A lone tryptophan sits among the charged side chains of a largely helical site on an MmcQ/YjbR family DNA-binding protein from Actinomycetes. That protein is our target, and the binder is an antibody Fv with a heavy chain (HC) and a light chain (LC). Nothing here has been measured: every structure and every change in binding comes from a computational model.

Target: MATTEDIRRWAMALPEVGETSHFRFHVPVFQVRGRTFLGMGRDETTAVFCIDEQEANDAAAEDPAVFEAVRRPDARRSFLGLQVRLADVDDERVRELVERAWRQQAPKRLTR

Starting design: VH: QVQLQQSGPDVVRPGVSVKISCKGSGYTFTSRSIHWVKQSHAKSLEWIGVIYPGRGNTKYNQKFKGKAAITVDKSSSTAYLELARLTSEDSAIYYCASRKFFSPFDYWGQGTSVTVSS VL: DIVLTQSPATLSVTPGDSVSLSCRASQTILFNLHWYQQKSHESPRLLIKYADYLASGIPSRFSGSGSGTDFTLSINSVETEDFGMYFCQQNLFYPATFGAGTKLELK

Predicted structure:
């Protein structure tokens, strides 16, 4: 099971990644050039990955017990990210999600 | 545990269609996607597309749009690949393969040989 | 599409030799590189996932390394059951793509 420390290690190894904390819950949030690509859930048993919306919808359709496509609570319900239950996903898949999220949010010059 | 059983070989004439089946067992059918892969006699492997059995949505390699159609019958835990307007270039072994999202293909069917001859 | 270039096309070896197979991607695919073995008349079998994770049930003489564009599959002390085709594959970008394969054969 991937821990917050595992996720931090994988995220911080990527180009131009910084860590901050959620203003309300003080859990780790990871950004690339100021754009959030990944944040830990309140109790750090889940994480939200800012990947492609269609990929998130497909993942949630495949395994809704593990994956949830989350949206903002506003009237337009804009896509926020893919919520993942970390206990139910092997480490290598979580690492892949960290990297996909970084690639999704990183400036084009960093993704070659 | 996870098993993918494909239909037997087909020898067909040019211009007709063929439909290959892939029956999944040993797991919850909707918990994994089903992918189709073509292996030509030159041993190259080409990804054709995917179906997500829960919602039935698909995604295709652009190269196979108009050639391939992927469907699923959840009640029989079976996915299908239909190939249209066959030519000799469609002669190949066709595999179904299964994976969880964001994973490699850890389970493969035994393959279905399609031979297009005049 | 992402092109995966495998080299060499054929490796002829004696059991007991150690070998390395190369896979190069046309652009970075980070760690999204998987290796499959295909023996004669069989389906592909997953060997290595995410560049360096050994798949379940695969002997420890197999290992993977690399990231970005350059990847290596290593076999330490080849055994007779290891002869066959080896393919690399990525699915970070649609469509998923495979290399053309390296044939490992008896010298």
């Amino acid at each position: 099971m991937a821990t917050t420390e595992d996720i931090r290690r994988w995220a911080m190894a990527l180009p131009e990644v910084g860590e901050t904390s959620h203003f309300r819950f003080h859990v780790p949030v990871f950004q690339v050039r100021g754009r959030t690509f990944l944040g830990m859930g309140r109790d750090e048993t889940t994480a939200v990955f800012c990947i492609d919306e269609q990929e998130a919808n497909d993942a949630a359709a495949e395994d809704p017990a593990v994956f949830e496509a989350v949206r903002r609570p506003d009237a337009r319900r804009s896509f926020l990210g893919l919520q993942v239950r970390l206990a139910d996903v092997d480490d290598e898949r979580v690492r892949e999600l960290v990297e996909r999220a970084w690639r999704q949010q990183a400036p084009k010059r960093l993704t070659r | 545990q996870v098993q993918l059983q494909q239909s037997g070989p087909d020898v067909v004439r040019p211009g007709v269609s063929v439909k290959i089946s892939c029956k999944g067992s040993g797991y919850t059918f909707t918990s994994r996607s089903i992918h189709w892969v073509k292996q030509s006699h030159a041993k190259s492997l080409e990804w054709i597309g995917v179906i997500y059995p829960g919602r039935g949505n698909t995604k295709y390699n652009q190269k196979f749009k108009g050639k391939a159609a992927i469907t699923v019958d959840k009640s029989s835990s079976t996915a299908y690949l239909e190939l249209a307007r066959l030519t000799s270039e469609d002669s190949a072994i066709y595999y179904c393969a299964s994976r969880k999202f964001f994973s490699p293909f850890d389970y493969w069917g035994q393959g279905t040989s399609v031979t297009v001859s005049s | 599409d992402i092109v995966l270039t495998q080299s060499p096309a054929t490796l002829s070896v004696t059991p007991g030799d150690s070998v390395s197979l190369s896979c190069r991607a046309s652009q970075t695919i980070l760690f999204n590189l998987h290796w499959y073995q295909q023996k004669s008349h069989e389906s592909p079998r997953l060997l290595i996932k995410y560049a360096d994770y050994l798949a379940s049930g695969i002997p420890s003489r197999f290992s993977g390394s690399g990231s970005g564009t350059d990847f290596t599959l290593s076999i330490n002390s080849v055994e007779t059951e290891d002869f066959g085709m080896y393919f690399c594959q990525q699915n970070l970008f649609y469509p998923a793509t495979f290399g053309a394969g390296t044939k490992l054969e008896l010298k």

Residues are numbered sequentially along each chain, not by an antibody convention. At the start, CDR-H3 reaches target A59, F67, L82 and their neighbors, CDR-H2 lies near target D58 and A61, and the LC loops follow the helix from target E92 to R103, which includes the tryptophan, W102. Each mutant is built on the running best and compared with it.

## HC T30L and LC L30I

Problem: In what direction, if any, would HC T30L plus LC L30I move binding?

Solution: Downward, the model predicts. HC T30 in CDR-H1 only grazes target E62, while LC L30 in CDR-L1 rests against target E99. The mutant cannot be placed reliably on the target, so there are no new contacts to read, and neither edit can be singled out. The starting design stays.

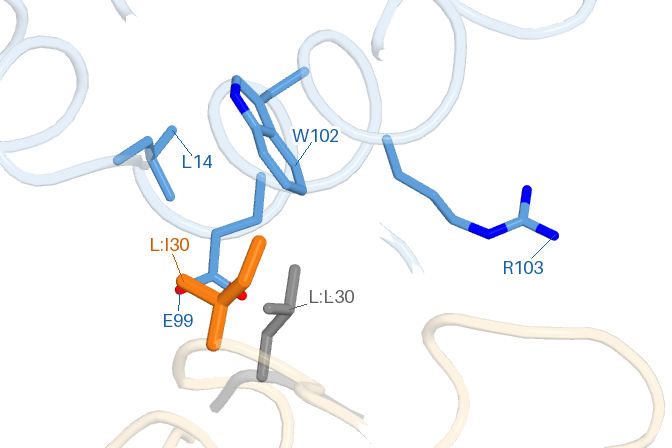
LC L30I near target L14, E99, W102 and R103, with the old side chain gray, the new one orange and target residues blue. The close-ups each come from a single predicted structure, whose polar contacts are dashed; some don't hold up in repeat predictions, and the text doesn't count them.

## HC Y52S

Problem: If HC Y52S were made, would binding suffer?

Solution: Yes, it is predicted to suffer. The CDR-H2 tyrosine lies against target D58; with serine, the binding arrangement becomes uncertain. Serine keeps a hydroxyl but probably cannot replace the ring's reach and surface. The tyrosine stays.

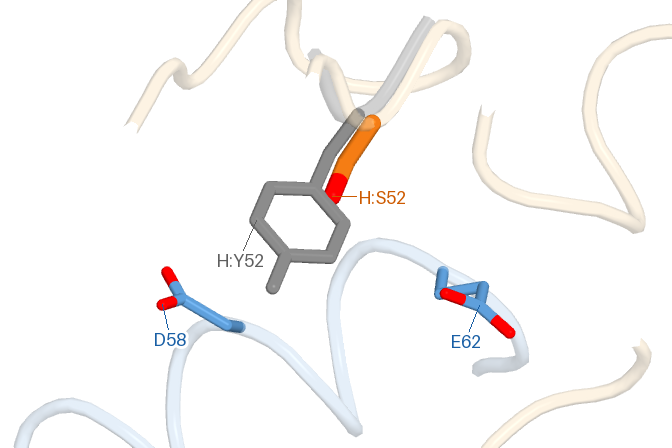
HC Y52S laid onto the earlier design's pose, beside target D58 and E62.

## HC F102K

Problem: Any binding penalty from HC F102K?

Solution: Yes, a large predicted penalty. This CDR-H3 phenylalanine nestles among target I51, A59, F67, L82, L97 and R100, a mostly hydrophobic pocket. The lysine mutant has no dependable pose. It likely loses the ring's fit while bringing a charge into greasy surroundings, and we leave it behind.

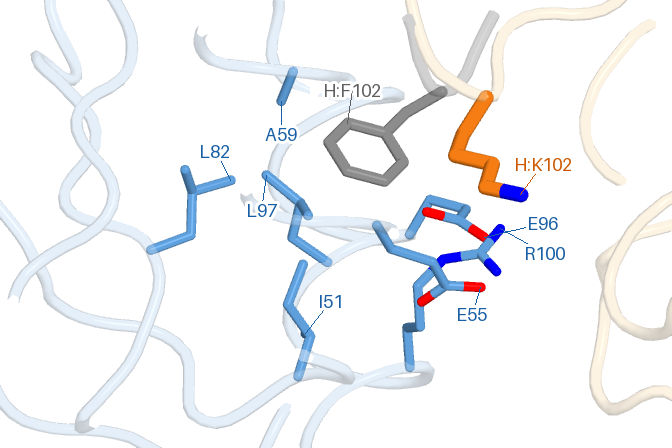
HC F102K among target I51, A59, L82, L97 and R100.

## LC N91T

Problem: Is the LC N91T mutant worse at binding than the running best?

Solution: Yes, it is modelled as worse. Either residue at this CDR-L3 position hydrogen-bonds to target R100 through its backbone. The changes fall elsewhere: LC N32 loses its hydrogen bond to target E96, LC Y50 gains one, and HC S103 nudges against target R93. That reshuffle does not clearly explain the decline. We keep asparagine.

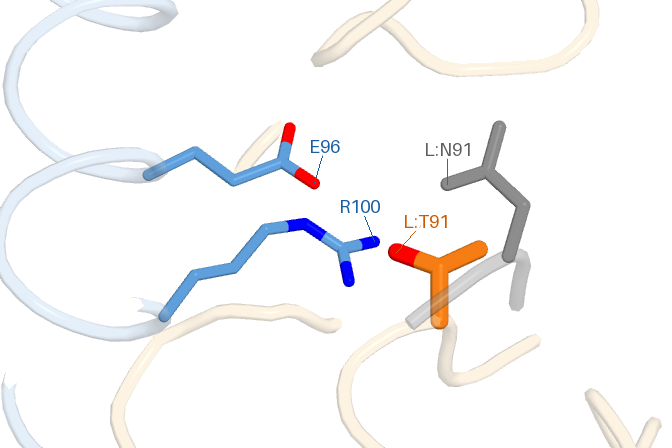
LC N91T with target E96 and R100.

## LC L30D

Problem: Is LC L30D likely to strengthen binding?

Solution: No, it is predicted to weaken it. Leucine offers a nonpolar surface to target E99, whereas aspartate would put one negative charge near another. The model finds no convincing pose, so repulsion is only a plausible reading. Leucine remains.

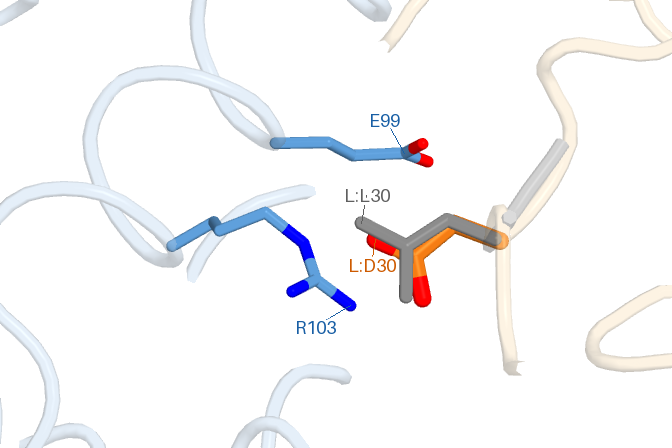
LC L30D laid onto the earlier design's pose, near target E99 and R103.

## LC D52A

Problem: Which way, if at all, would LC D52A move binding?

Solution: Upward, by prediction. The CDR-L2 aspartate only brushes target R95, and alanine makes no lasting contact, so no new interaction accounts for the gain. Perhaps it helps to shed an acid near a helix bearing target E92, E96 and E99. This mutant becomes the running best.

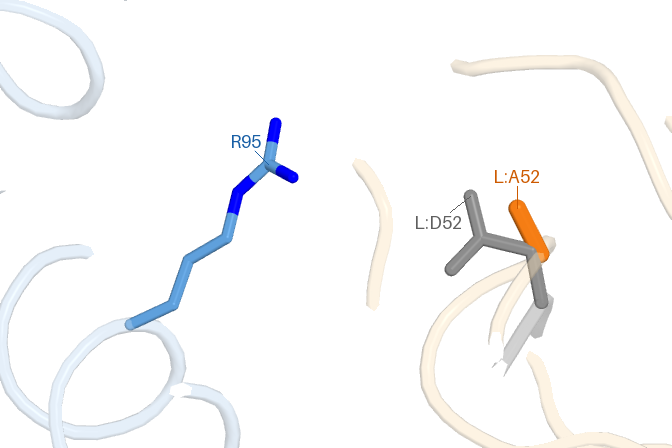
LC D52A beside target R95.

## LC Y50D

Problem: Would binding suffer with LC Y50D?

Solution: Yes, it is expected to suffer badly. This CDR-L2 tyrosine lies across target E92 and E96, and with aspartate the model cannot settle on a complex. Swapping a broad, neutral ring for a short acid probably costs surface and repels both glutamates. The edit is dropped.

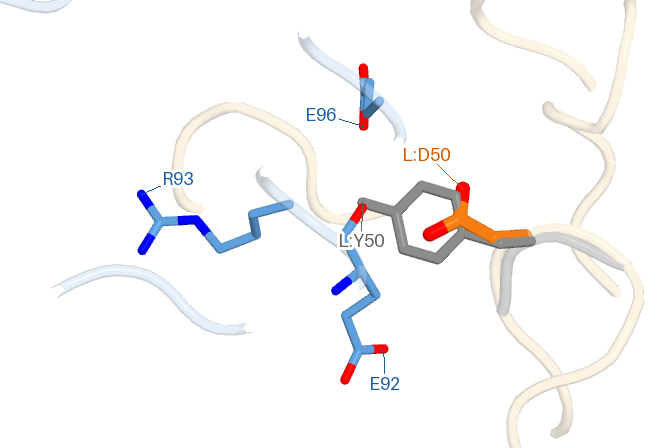
LC Y50D laid onto the earlier design's pose, with target E92, R93 and E96.

## HC K100D

Problem: Does HC K100D carry a binding penalty?

Solution: Yes, a heavy one in the model. The CDR-H3 lysine leans on target R93 despite their shared positive charge. Aspartate looks complementary on paper, yet yields no trustworthy pose. The long side chain may matter here, or the site's many acids may outweigh one arginine. Lysine stays.

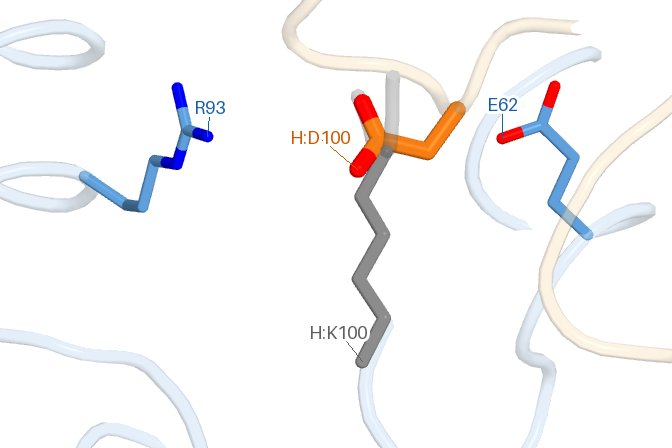
HC K100D near target E62 and R93.

## HC R32F

Problem: Does the HC R32F mutant bind worse than the running best?

Solution: Yes, it is computed to be worse. The CDR-H1 arginine skims target E62, while phenylalanine finds no consistent partner. HC F101 also loses its packing against target E62, LC F31 its backbone hydrogen bond to target E99, and LC K49 its packing against target E92. The arginine may help seat the binder through charge attraction, and it is retained.

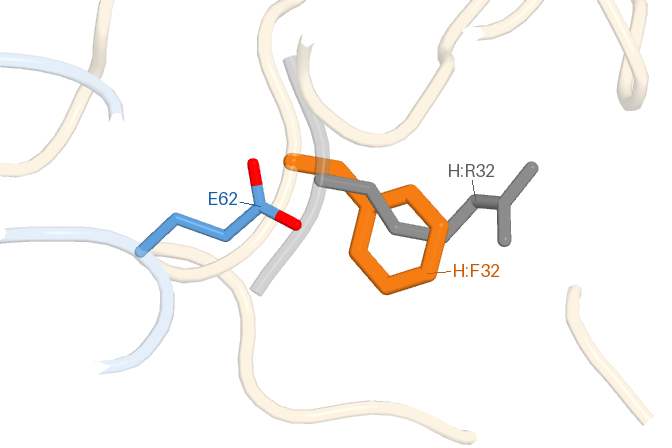
HC R32F near target E62.

## HC G54I

Problem: Is HC G54I likely to tighten binding?

Solution: Yes, the prediction says so. Glycine at this CDR-H2 position has no regular contact, but isoleucine reaches target A61. HC R55 shifts from target A61 to target N57, and HC K100 moves away from target R93. Covering the alanine's methyl group with a hydrophobic side chain plausibly helps. This is the new running best.

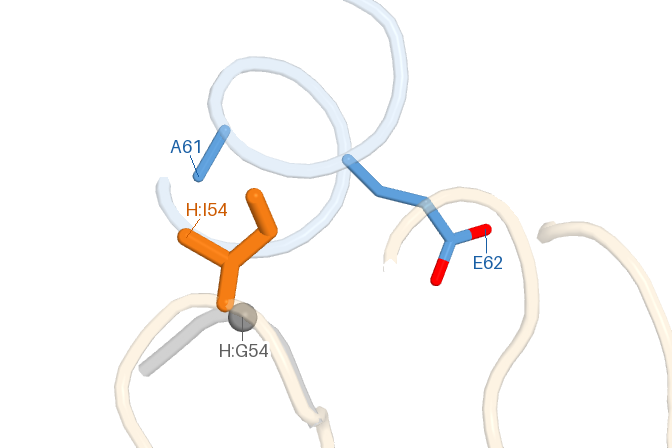
HC G54I with target A61 and E62.

## HC F101A

Problem: In what direction, if any, does HC F101A shift binding?

Solution: Upward, according to the model. The CDR-H3 phenylalanine touches target E55, D58, A59 and E62, with backbone hydrogen bonds to target E62 and R93. Alanine keeps only the A59 contact and the R93 bond. Elsewhere, HC R55 returns to target A61, HC K100 returns to target R93, and HC F102 loses touch with target E55.

A bulky, nonpolar ring may simply sit poorly among these acids, however much it touches. Alanine is carried forward.

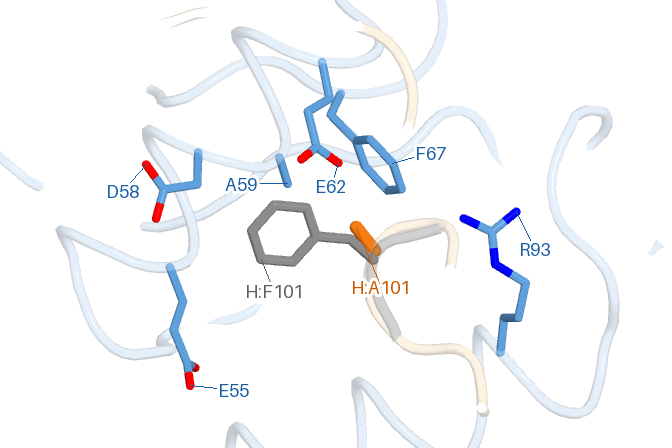
HC F101A amid target E55, D58, A59, E62, F67 and R93.

## HC N57L and LC L30Y

Problem: If HC N57L and LC L30Y were made together, would binding suffer?

Solution: Yes, severely, the model predicts. HC N57 in CDR-H2 hydrogen-bonds to target D58; leucine cannot, and merely brushes target Q54 and D58. LC L30 by now touches target L14, E99 and W102, of which tyrosine keeps only E99. HC R55 also leaves target A61, and LC Q27 lets go of target T111 and R112. Either edit could be responsible, and neither is kept.

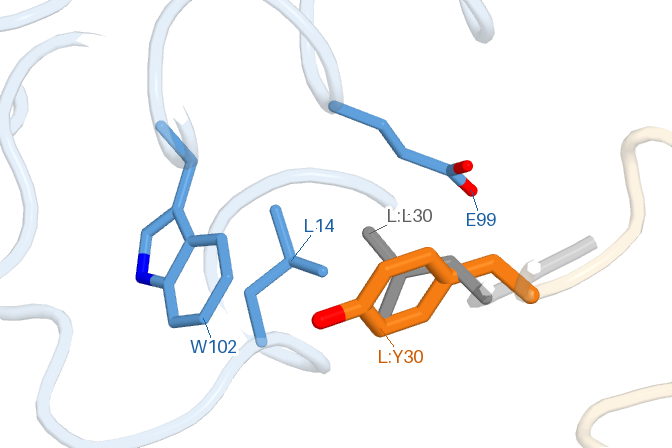
LC L30Y with target L14, E99 and W102.

## HC K100R

Problem: Any cost to binding from HC K100R?

Solution: None predicted, and no real bonus either. Arginine leans on target R93 as lysine does, with the same like-charge proximity, and adds a salt bridge to target D90 that brings no evident gain. Alongside the aspartate result, this suggests that a long, positive side chain suits the position. The running best keeps lysine.

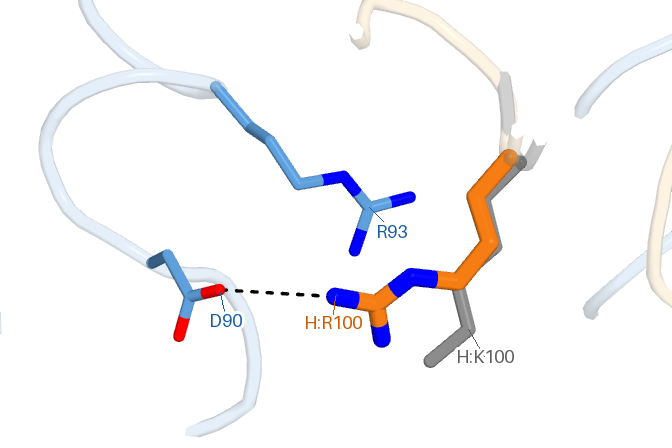
HC K100R with target D90 and R93.

## HC S33G and HC S103L

Problem: Is the mutant with HC S33G and HC S103L a worse binder than the running best?

Solution: Yes, far worse in the model. Serine and glycine at HC 33 both just graze target E62, but leucine at HC 103 forfeits serine's hydrogen bond to target R93. The whole pose shifts: HC Y52 slides from target D58 to A61 and E62, HC I54 leaves target A61, and HC R55 trades a salt bridge with target D58 for contact with target P64. The lost hydrogen bond is a suspect, though glycine could also loosen CDR-H1. Both serines stay.

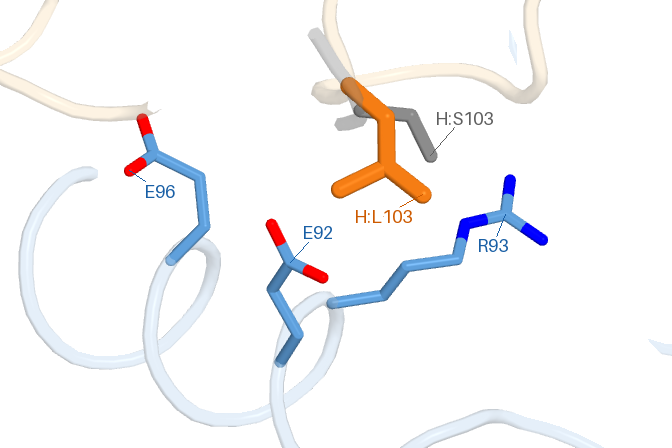
HC S103L near target E92, R93 and E96.

## HC A101S and LC F31H

Problem: Are HC A101S and LC F31H together likely to strengthen binding?

Solution: Yes, the model expects so. Serine preserves alanine's contacts and hydrogen-bonds to target E62 through both backbone and side chain. Histidine in CDR-L1 preserves phenylalanine's contacts with target R95 and E99 and adds a side-chain hydrogen bond to E99.

Nearby, LC N32 bonds to target E96 and LC T28 meets target T111, while HC F102 leaves target E96, LC L30 leaves target L14, and HC K100's charge draws away from target R93. Each edit gives a glutamate a polar partner, a plausible benefit, but the credit cannot be divided. The pair enters the running best.

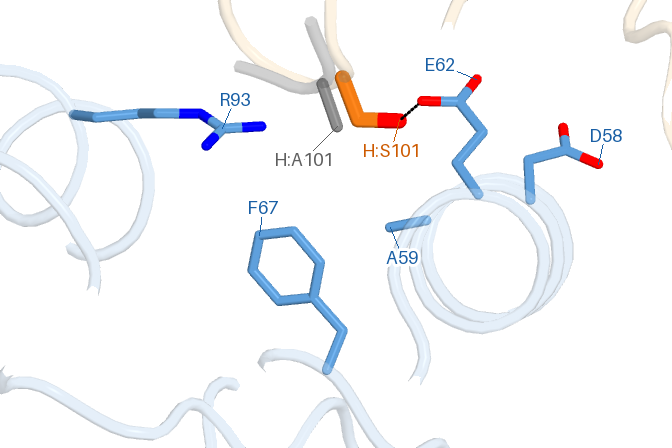
HC A101S with target D58, A59, E62, F67 and R93.

## HC S101E and LC L92D

Problem: Which way, if any, would HC S101E plus LC L92D move binding?

Solution: Sharply downward, by prediction. Glutamate loses serine's hydrogen bonds to target E62 and puts a negative charge beside target D58 and E62. In CDR-L3, aspartate replaces leucine's packing against target R100 and R103 with salt bridges to both, but also sits near target E96. Repulsion and lost packing may outweigh those bridges, though neither edit is tested alone. Both are discarded.

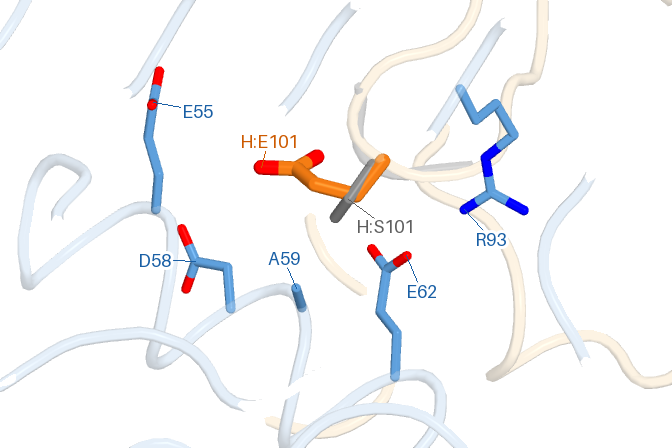
HC S101E among target E55, D58, A59, E62 and R93.

## HC F102S and LC Y53E

Problem: Would binding suffer under HC F102S plus LC Y53E?

Solution: Yes, the predicted loss is large. HC F102 fills the hydrophobic pocket and LC Y53 in CDR-L2 lies against target E92; the mutant has no credible pose. Serine would presumably leave the pocket unfilled, and glutamate would face another acid, so either could contribute. The running best is unchanged.

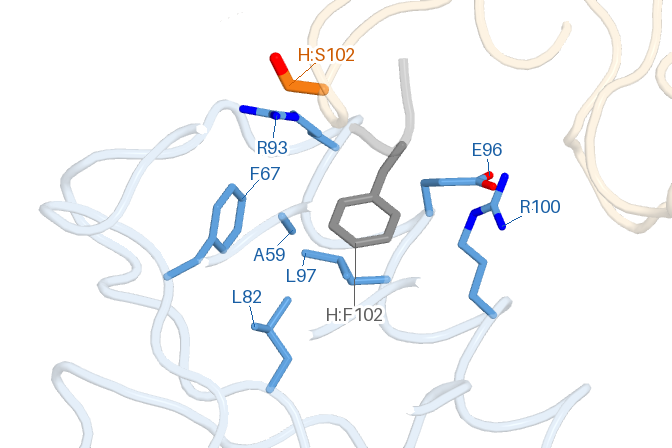
HC F102S laid onto the earlier design's pose, with target A59, F67, L82, L97 and R100.

## What the predictions favor

The overall best carries HC G54I, HC F101S (by way of alanine), LC F31H and LC D52A. It is predicted to bind far better than the start, with a confidently modelled interface.

Final design: VH: QVQLQQSGPDVVRPGVSVKISCKGSGYTFTSRSIHWVKQSHAKSLEWIGVIYPIRGNTKYNQKFKGKAAITVDKSSSTAYLELARLTSEDSAIYYCASRKSFSPFDYWGQGTSVTVSS VL: DIVLTQSPATLSVTPGDSVSLSCRASQTILHNLHWYQQKSHESPRLLIKYAAYLASGIPSRFSGSGSGTDFTLSINSVETEDFGMYFCQQNLFYPATFGAGTKLELK

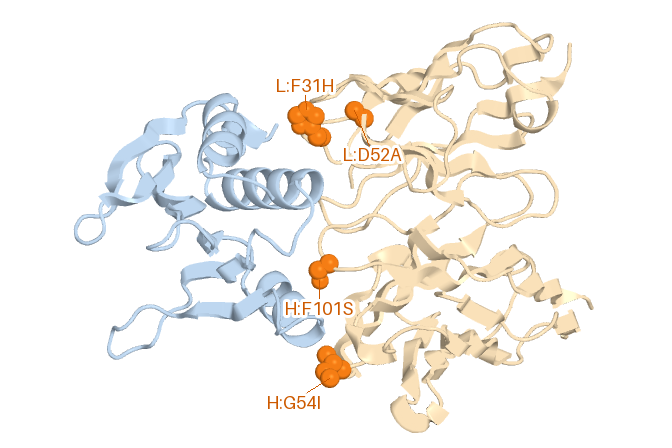
The whole final complex, target pale blue and binder pale orange, with side chains that differ from the start as orange spheres.

The predictions favor a hydrophobic anchor surrounded by partners for the target's acids. Phenylalanine at HC 102 fills the pocket around target F67, L82 and L97, isoleucine at HC 54 covers target A61, and leucine at LC 30 meets target E99 and W102. Tyrosines at HC 52 and LC 50 lie against acidic side chains. HC 101 does best small and uncharged, and HC 100 long and positive.

The favored design also supplies hydrogen bonds from HC N57 to target D58, HC S101 to target E62, HC S103 to target R93, and LC H31 to target E99, although these were tested only in paired edits.

Above all, the predictions argue against giving up the pocket's aromatic ring or adding negative charge. Every mutant that introduces an acid is modelled as worse, even beside a target arginine, so weigh all the neighboring charges before reaching for a salt bridge.